Student: The target is a cupin domain-containing protein from Betaproteobacteria, with this sequence: MSKIVVVKNPSQEKLNELGVSKWAIWEKEVSKFPIDFGSTECAYVLDGEILVTPKGGEPVRIVAGDLVAFHAGLDSQWEVIKPLRKHYSYDFPNGF

The starting binder is a nanobody: EVQLVESGGGLVQAGGSLRLSCVASGIVSGLNHAAWYRQPPGNERDWVATIPQLSIIYADSVKGRFTVSRDNAKNTLYLQMNSLEPEDTATYYCWDKDRIIWGQGTLVTVSS

The predicted pose of the binder on its target:
């Protein structure tokens, strides 16, 4: 069961409904590190490329234009392949 | 280089309270995107709370008993733990999610 859900190139209407433009920004240089998610994070990638590998799972490639949910309980290894810039929030509407 | 130092752990009887501190050194700006985790002896690390910029999100097992607060002047996060139970026994860690650094932990032991 995947704890990472990717919606590629969502419509501007969807981004507006979620309020993405008001979400905080997170940036990260090329690097490798673990990230655990105790609570679900929704993110919209503005720039960059990452590979996120759940513990015991398959790697997921995430790029600019992706809207992604990192669901609660996800333990993952991140590889930032191209410098990342993304919106993120823990307060977003249901239905993702 | 940024370092996180937790403190305030110790031995407490069930029903008691403790206040943990996480001090960030080497930076003036505070912990803006952080979390508290705990690791019970012999077990995996458990999530306790997430501290985003706006609201604090707690694990169900600690909701209503634990409270996070912030003192920006001291670059410090606090974890106020009330109504402690033996199941809360663990080494408590703070985590700076922006810088991907962990503190070394502070041990909390709750006796029945």
């Amino acid at each position: 069961m995947s704890k990472i859900v990717v919606v590629k190139n969502p419509s501007q209407e969807k981004l507006n409904e979620l309020g993405v433009s008001k979400w905080a920004i997170w940036e990260k240089e090329v690097s490798k590190f673990p990230i655990d998610f105790g609570s679900t994070e929704c993110a919209y990638v503005l720039d960059g490329e990452i590979l996120v590998t759940p513990k015991g799972g398959e790697p997921v490639r995430i790029v600019a234009g992706d809207l992604v949910a990192f669901h609660a309980g996800l333990d993952s290894q991140w590889e930032v392949i191209k410098p990342l810039r993304k919106h993120y929030s823990y307060d977003f509407p249901n239905g993702f | 280089e940024v370092q996180l130092v937790e403190s305030g752990g110790g031995l407490v009887q069930a029903g008691g309270s403790l206040r943990l501190s996480c001090v960030a050194s080497g930076i003036v700006s505070g912990l803006n995107h952080a979390a508290w985790y705990r690791q019970p002896p012999g077990n995996e690390r458990d999530w306790v709370a997430t501290i985003p910029q706006l609201s604090i999100i707690y694990a169900d097992s600690v909701k209503g008993r634990f409270t996070v607060s912030r003192d920006n002047a001291k670059n410090t996060l606090y974890l106020q733990m009330n109504s402690l139970e033996p199941e809360d026994t663990a080494t408590y860690y703070c985590w700076d999610k922006d810088r991907i650094i962990w503190g070394q932990g502070t041990l909390v032991t709750v006796s029945s």

How does it sit on the target?

Tutor: All the structures and binding effects here are inferred by computation, not observed. Numbering is sequential along each chain and follows no antibody scheme.

The binder's His33 in CDR1 and Thr50, Pro52 and Ile57 in CDR2 gather around target Tyr90, a loop residue. Thr50 and Ser55 hydrogen-bond to target Ser39 and Asp91, respectively. From the framework, Trp47 rests on target Gly38 and Ser39, and Tyr37 hydrogen-bonds to the backbone of target Asp36.

CDR3 meets the target's strands, with Trp95 against target Ile35 and Ile100 against Phe33 and Ile35. Binder Lys97 forms a salt bridge with target Glu41 and a hydrogen bond to Tyr90, while binder Asp98 hydrogen-bonds to target Trp26.

Student: Let's call the best design so far the baseline and make each replacement on it. What does Ile100Arg do in CDR3?

Tutor: It is predicted to weaken binding. Isoleucine lies against target Phe33 and Ile35, and with arginine the binder cannot be placed reliably. A long, charged side chain probably suits that nonpolar patch poorly.

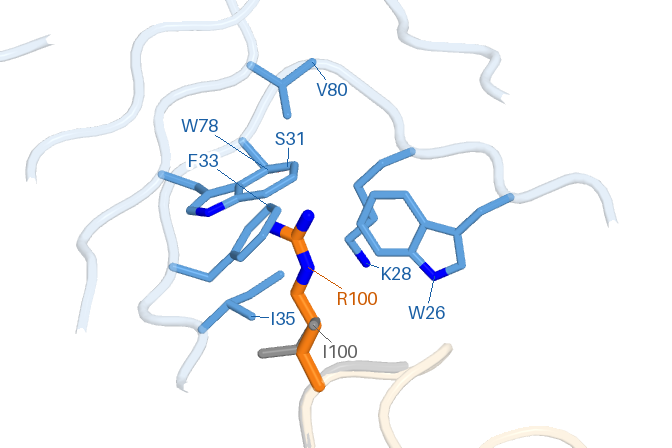
Ile100Arg, laid onto the earlier pose, with the old side chain gray, the new one orange and target residues, including Phe33 and Ile35, blue. In every panel, a dashed line is a polar contact in that particular model; the text goes by what most predictions agree on, which may be fewer bonds.

Student: And His33Arg in CDR1?

Tutor: That design ranks worse. Histidine contacts target Tyr88 and Tyr90 and hydrogen-bonds to the latter, whereas the arginine design has no dependable pose. A compact polar ring may fit beside the tyrosines more easily than a long, flexible chain.

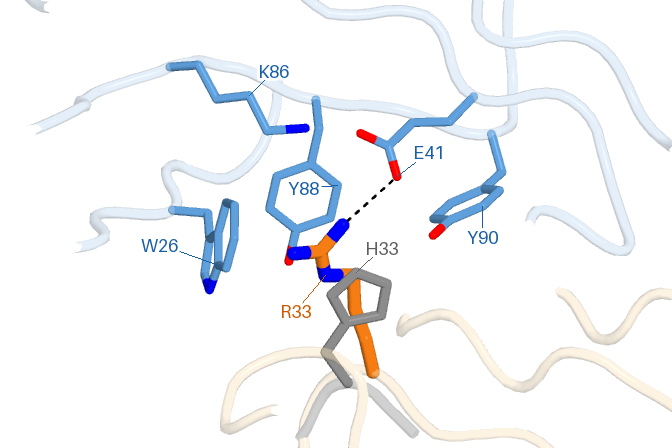
His33Arg with target Glu41, Lys86, Tyr88 and Tyr90.

Student: What about Ile57Leu in CDR2?

Tutor: Predicted affinity decreases. Isoleucine leans on target Tyr90, and the complex becomes uncertain with leucine. The two are equal in size and both nonpolar, so the position of the branch may matter.

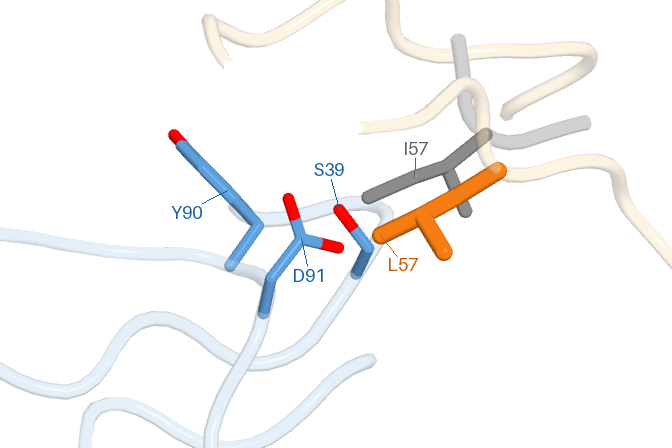
Ile57Leu with target Ser39, Tyr90 and Asp91.

Student: How does Arg99Pro in CDR3 fare?

Tutor: It is expected to reduce affinity. Arginine only grazes target Lys28, so its contacts hardly explain why the new design lacks a reliable pose. Proline restricts the backbone and might disturb the neighbouring binder residues.

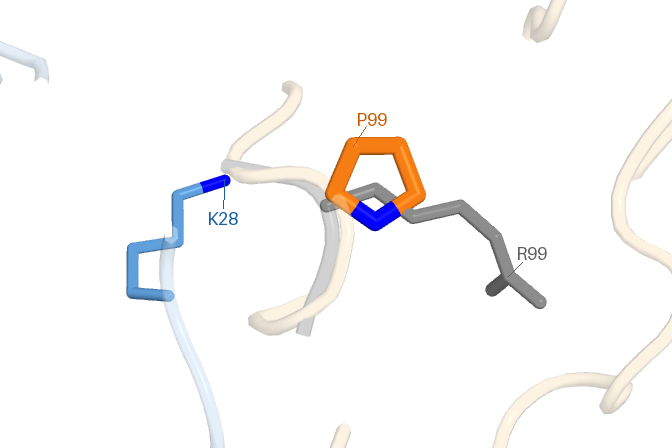
Arg99Pro, laid onto the earlier pose, with target Lys28.

Student: What happens with Ile57Thr?

Tutor: The design is predicted to bind more weakly. Threonine keeps isoleucine's branch next to the backbone, but is smaller and brings a hydroxyl to a position that touches target Tyr90. No clear pose emerges, and the added polarity may be responsible.

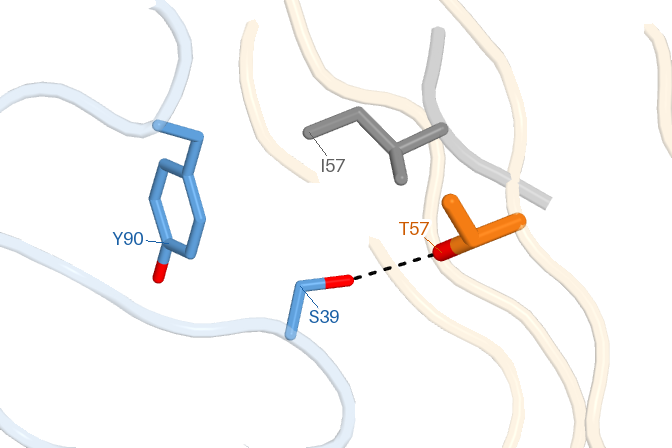
Ile57Thr with target Ser39 and Tyr90.

Student: And Pro52Ala in CDR2?

Tutor: Predicted affinity increases greatly, and this design becomes the baseline. Alanine rests on target Tyr90 just as proline does, while the backbone of binder Lys97 gains a hydrogen bond to target Trp26. Removing the proline ring may let CDR2 relax and the whole binder settle better.

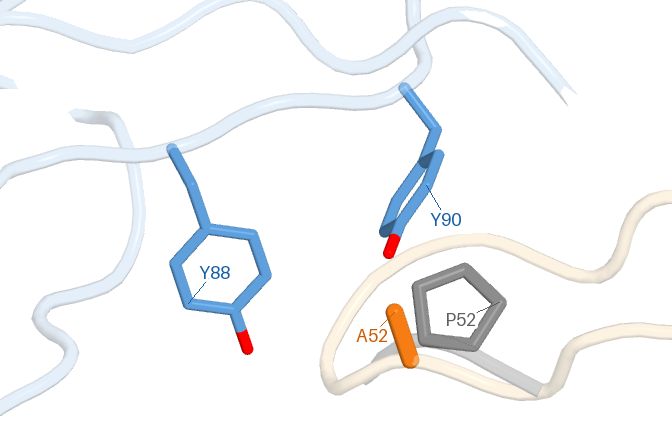
Pro52Ala with target Tyr88 and Tyr90.

Student: With Ala52 in place, what does Asp98Tyr do in CDR3?

Tutor: It ranks far worse. Aspartate hydrogen-bonds to target Trp26, and with tyrosine the binder's position is unresolved. Trading a short carboxylate for a large neutral ring plausibly disrupts that bond.

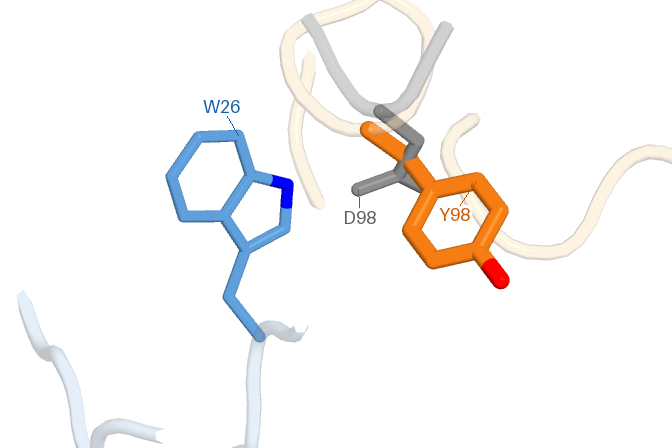
Asp98Tyr with target Trp26.

Student: What about Leu54Ile in CDR2 together with Asp98Ser?

Tutor: The pair is predicted to weaken binding greatly. In the baseline, Leu54 just brushes target Lys22 and Asp98 bonds to target Trp26; the new design gives no trustworthy contacts. Serine may be a poor substitute for the carboxylate, but the two effects cannot be separated.

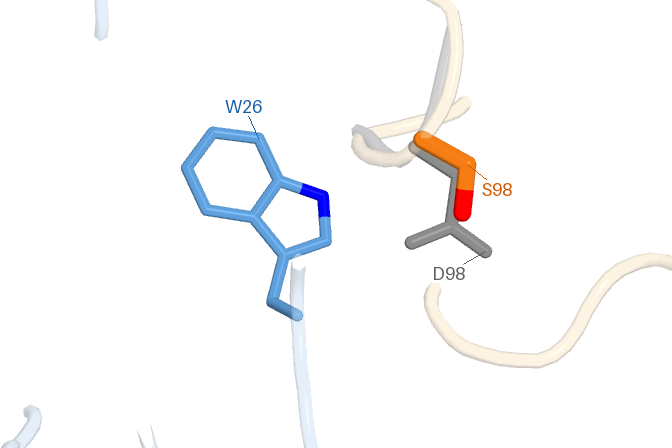
Asp98Ser with target Trp26.

Student: And Ile57Val with Ile100Leu?

Tutor: Together they are expected to enhance affinity, and both join the baseline. Where Ile57 sits against target Ser39 and Tyr90, the shorter valine only skims them. Leu100 keeps the contact with target Phe33 but exchanges Ile35 for Lys28, whose long hydrocarbon stem can suit a nonpolar neighbour.

Binder Asp98 also gains a backbone hydrogen bond to target Lys28, while binder Lys97 loses its salt bridge with target Glu41. CDR3 may fit better this way, though neither replacement can take the credit alone.

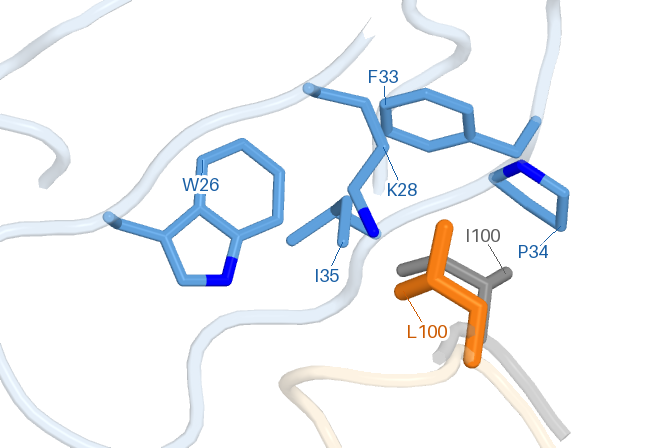
Ile100Leu with target Lys28, Phe33 and Ile35.

Student: How about Trp95Met and Asp98Met, both in CDR3?

Tutor: Predicted affinity decreases sharply. Trp95 covers target Ile35, and Asp98 bonds to target Trp26 and, through its backbone, Lys28. The new design has no convincing pose. Methionine offers neither a broad ring nor a carboxylate, and either loss could matter.

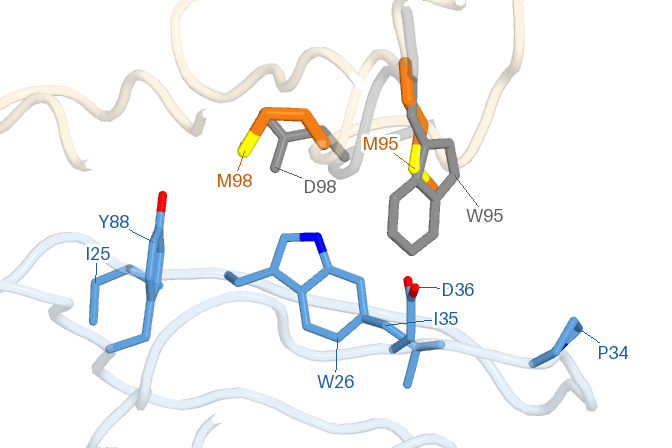
Trp95Met and Asp98Met with target Trp26, Ile35 and Asp36.

Student: What do Gln53Tyr in CDR2 and Leu100Tyr do?

Tutor: That design is predicted to bind far more weakly. Gln53 lies against target Ala24, and Leu100 against target Lys28 and Phe33. With two tyrosines, the binder's placement is uncertain. A bulky ring might crowd either site, but we cannot tell which.

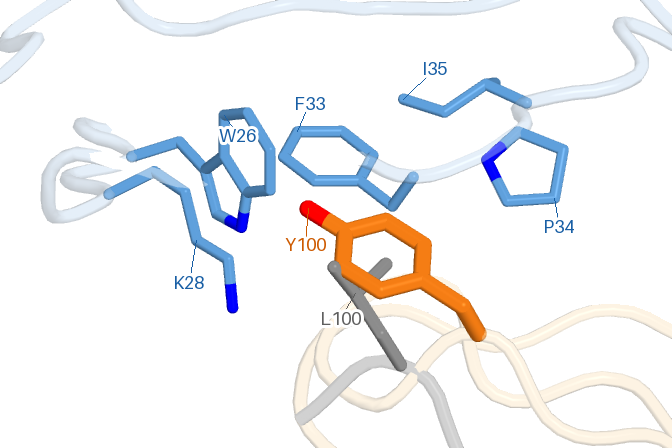
Leu100Tyr with target Lys28, Phe33 and Ile35.

Student: And Asp98Asn on its own?

Tutor: It ranks far worse. The baseline's bonds from Asp98 to target Trp26 and Lys28 give way to an ill-defined complex. Asparagine is nearly the same size as aspartate, so bulk is an unlikely cause. Like tyrosine, serine and methionine, it lacks the negative charge, which suggests that the carboxylate itself matters.

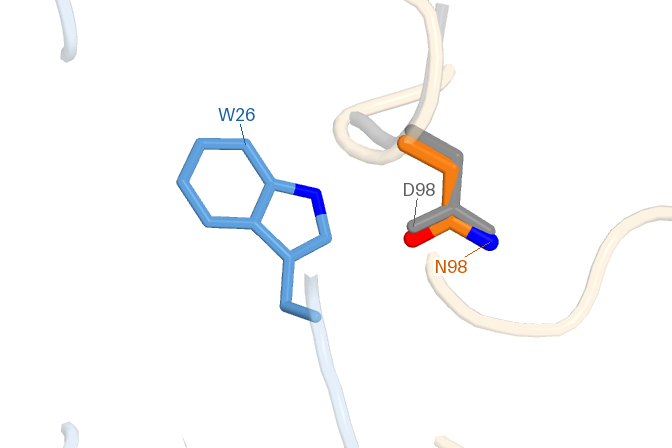
Asp98Asn with target Trp26.

Student: What does Leu54Thr do in CDR2?

Tutor: It is predicted to strengthen binding and is carried into the baseline. Leucine has only a glancing contact with target Lys22, and threonine has no lasting one at all. Elsewhere, binder Lys97 gains a hydrogen bond to the backbone of target Asp36. Local contacts don't explain the gain, though a smaller, polar residue may suit this peripheral position.

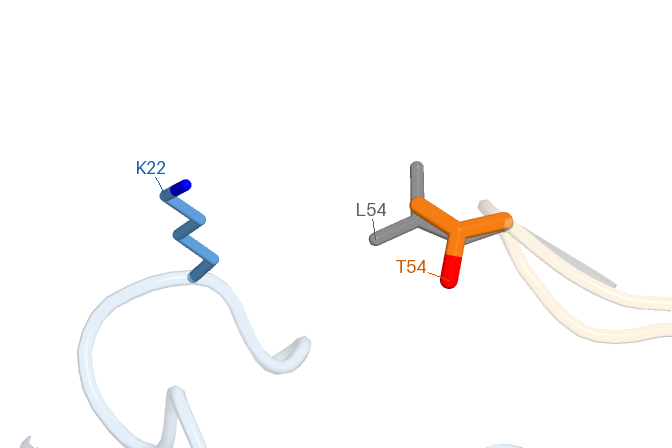
Leu54Thr with target Lys22.

Student: And next door, Ser55Pro?

Tutor: It is expected to reduce affinity substantially. In this baseline, serine only lightly touches target Tyr90 and Asp91. Proline presses against Asp91, but the pose shifts. Binder Val57 loses the packing it now has on target Ser39, and binder Lys97 loses its bond to the backbone of target Asp36. A stiffened loop may gain one contact at the expense of others.

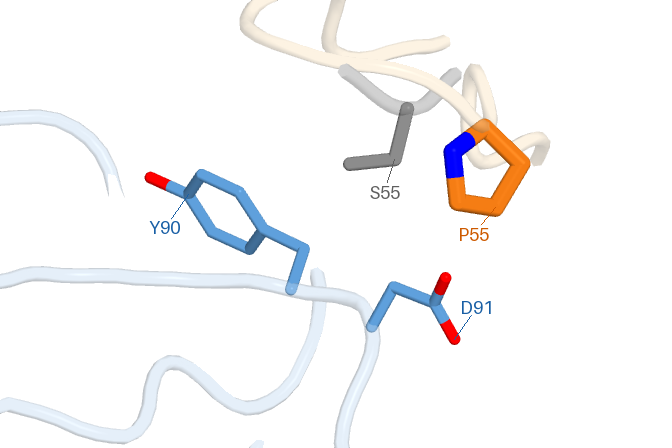
Ser55Pro with target Tyr90 and Asp91.

Student: How does Val57Tyr with Trp95Gln fare?

Tutor: The combination ranks far worse. Val57 rests on target Ser39, and Trp95 now spans target Ile35 and Asp36. The new design cannot be positioned with confidence. Added bulk at 57, lost nonpolar surface at 95, or both could be responsible.

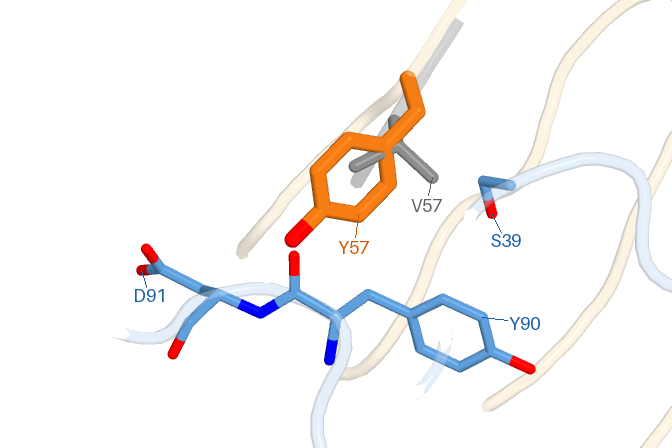
Val57Tyr with target Ser39, Tyr90 and Asp91.

Student: What about Trp95Phe?

Tutor: Predicted affinity decreases. Tryptophan reaches target Ile35 and Asp36, whereas phenylalanine holds no consistent contact, perhaps because its ring is too small. Binder Tyr37 gains packing and a hydrogen bond with target Asp36, but CDR3 loses two hydrogen bonds: from Lys97 to the backbone of target Asp36, and from the Asp98 backbone to target Lys28.

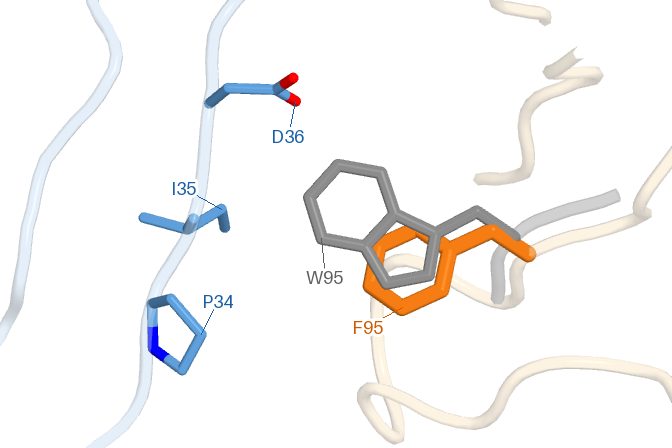
Trp95Phe with target Pro34, Ile35 and Asp36.

Student: And Leu100Asn?

Tutor: This design is predicted to bind much more weakly. Leucine nestles against target Lys28 and Phe33, and asparagine leaves the pose in doubt. As with arginine earlier, a polar group seems a poor partner for the target's phenylalanine ring.

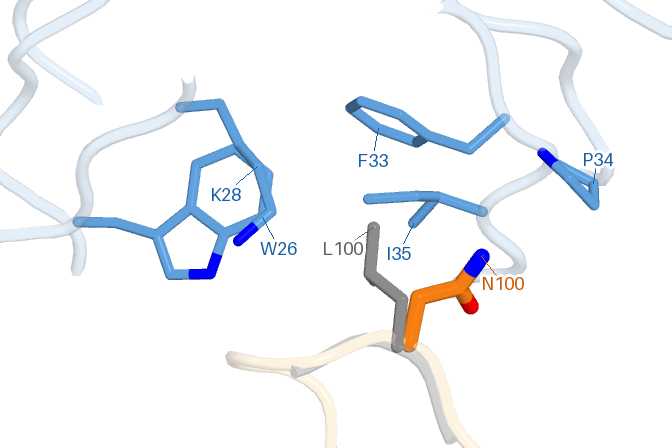
Leu100Asn, laid onto the earlier pose, with target Lys28, Phe33 and Ile35.

Student: What happens with Ser55Ala and Leu100Val together?

Tutor: They rank far worse. Alanine, like serine, only brushes target Tyr90 and Asp91, while valine keeps target Phe33 but no longer packs against Lys28. Binder Lys97 regains its salt bridge with target Glu41 but loses its bond to the Asp36 backbone, and binder Val57 loses its packing on target Ser39. Valine may be too short, although the loss of serine's hydroxyl could also contribute.

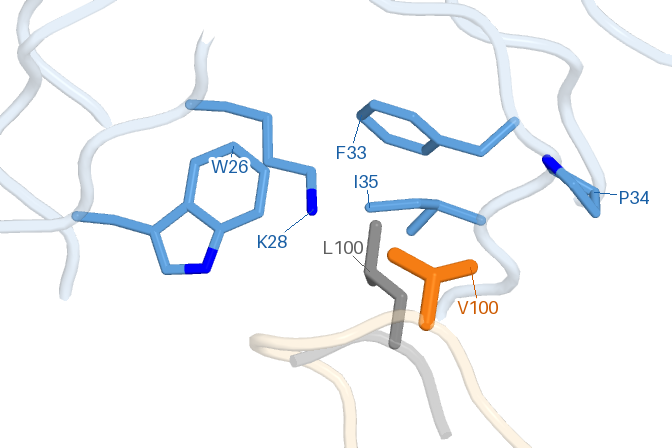
Leu100Val with target Lys28, Phe33 and Ile35.

Student: Which design is best overall?

Tutor: The one carrying Pro52Ala, Leu54Thr, Ile57Val and Ile100Leu. It ranks far better than the start, and its interface is predicted with confidence.

Its sequence is: EVQLVESGGGLVQAGGSLRLSCVASGIVSGLNHAAWYRQPPGNERDWVATIAQTSIVYADSVKGRFTVSRDNAKNTLYLQMNSLEPEDTATYYCWDKDRLIWGQGTLVTVSS

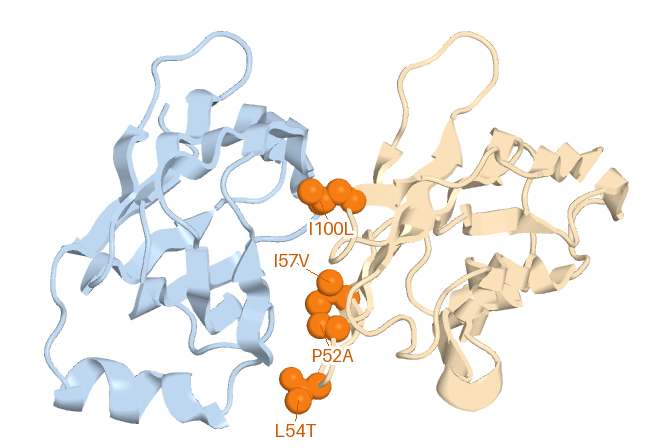
The final complex, with the target pale blue, the binder pale orange and the side chains that differ from the start as orange spheres.

Student: So what does this target want from a binder?

Tutor: The predictions favor a close fit in two regions. Around target Tyr88 and Tyr90, they favor compact binder side chains: His33 to hydrogen-bond to both tyrosines, and Thr50 and Ala52 to rest on Tyr90. Alanine in place of proline at 52 gives the largest predicted gain. Nearby, binder Trp47 and Val57 cover the target's Gly38 and Ser39 loop, binder Gln53 meets target Ala24, and threonine is preferred to leucine at 54. Position 57 appears to suit a nonpolar residue branched next to the backbone.

Along the target's strands, they favor a CDR3 with a broad tryptophan at 95 over target Ile35 and Asp36, an aspartate at 98 for target Trp26, and a medium-sized aliphatic residue at 100, where leucine reaches target Lys28 and Phe33. Binder Lys97 links the regions through hydrogen bonds to target Trp26, Asp36 and Tyr90, while its salt bridge appears dispensable.

They disfavor arginine at binder position 33, proline at 55 or 99, a smaller ring at 95, a neutral residue at 98, and polar or charged residues at 100. Even replacements as mild as Asp98Asn and Ile57Leu lower predicted affinity, so charge and branching deserve as much attention as size.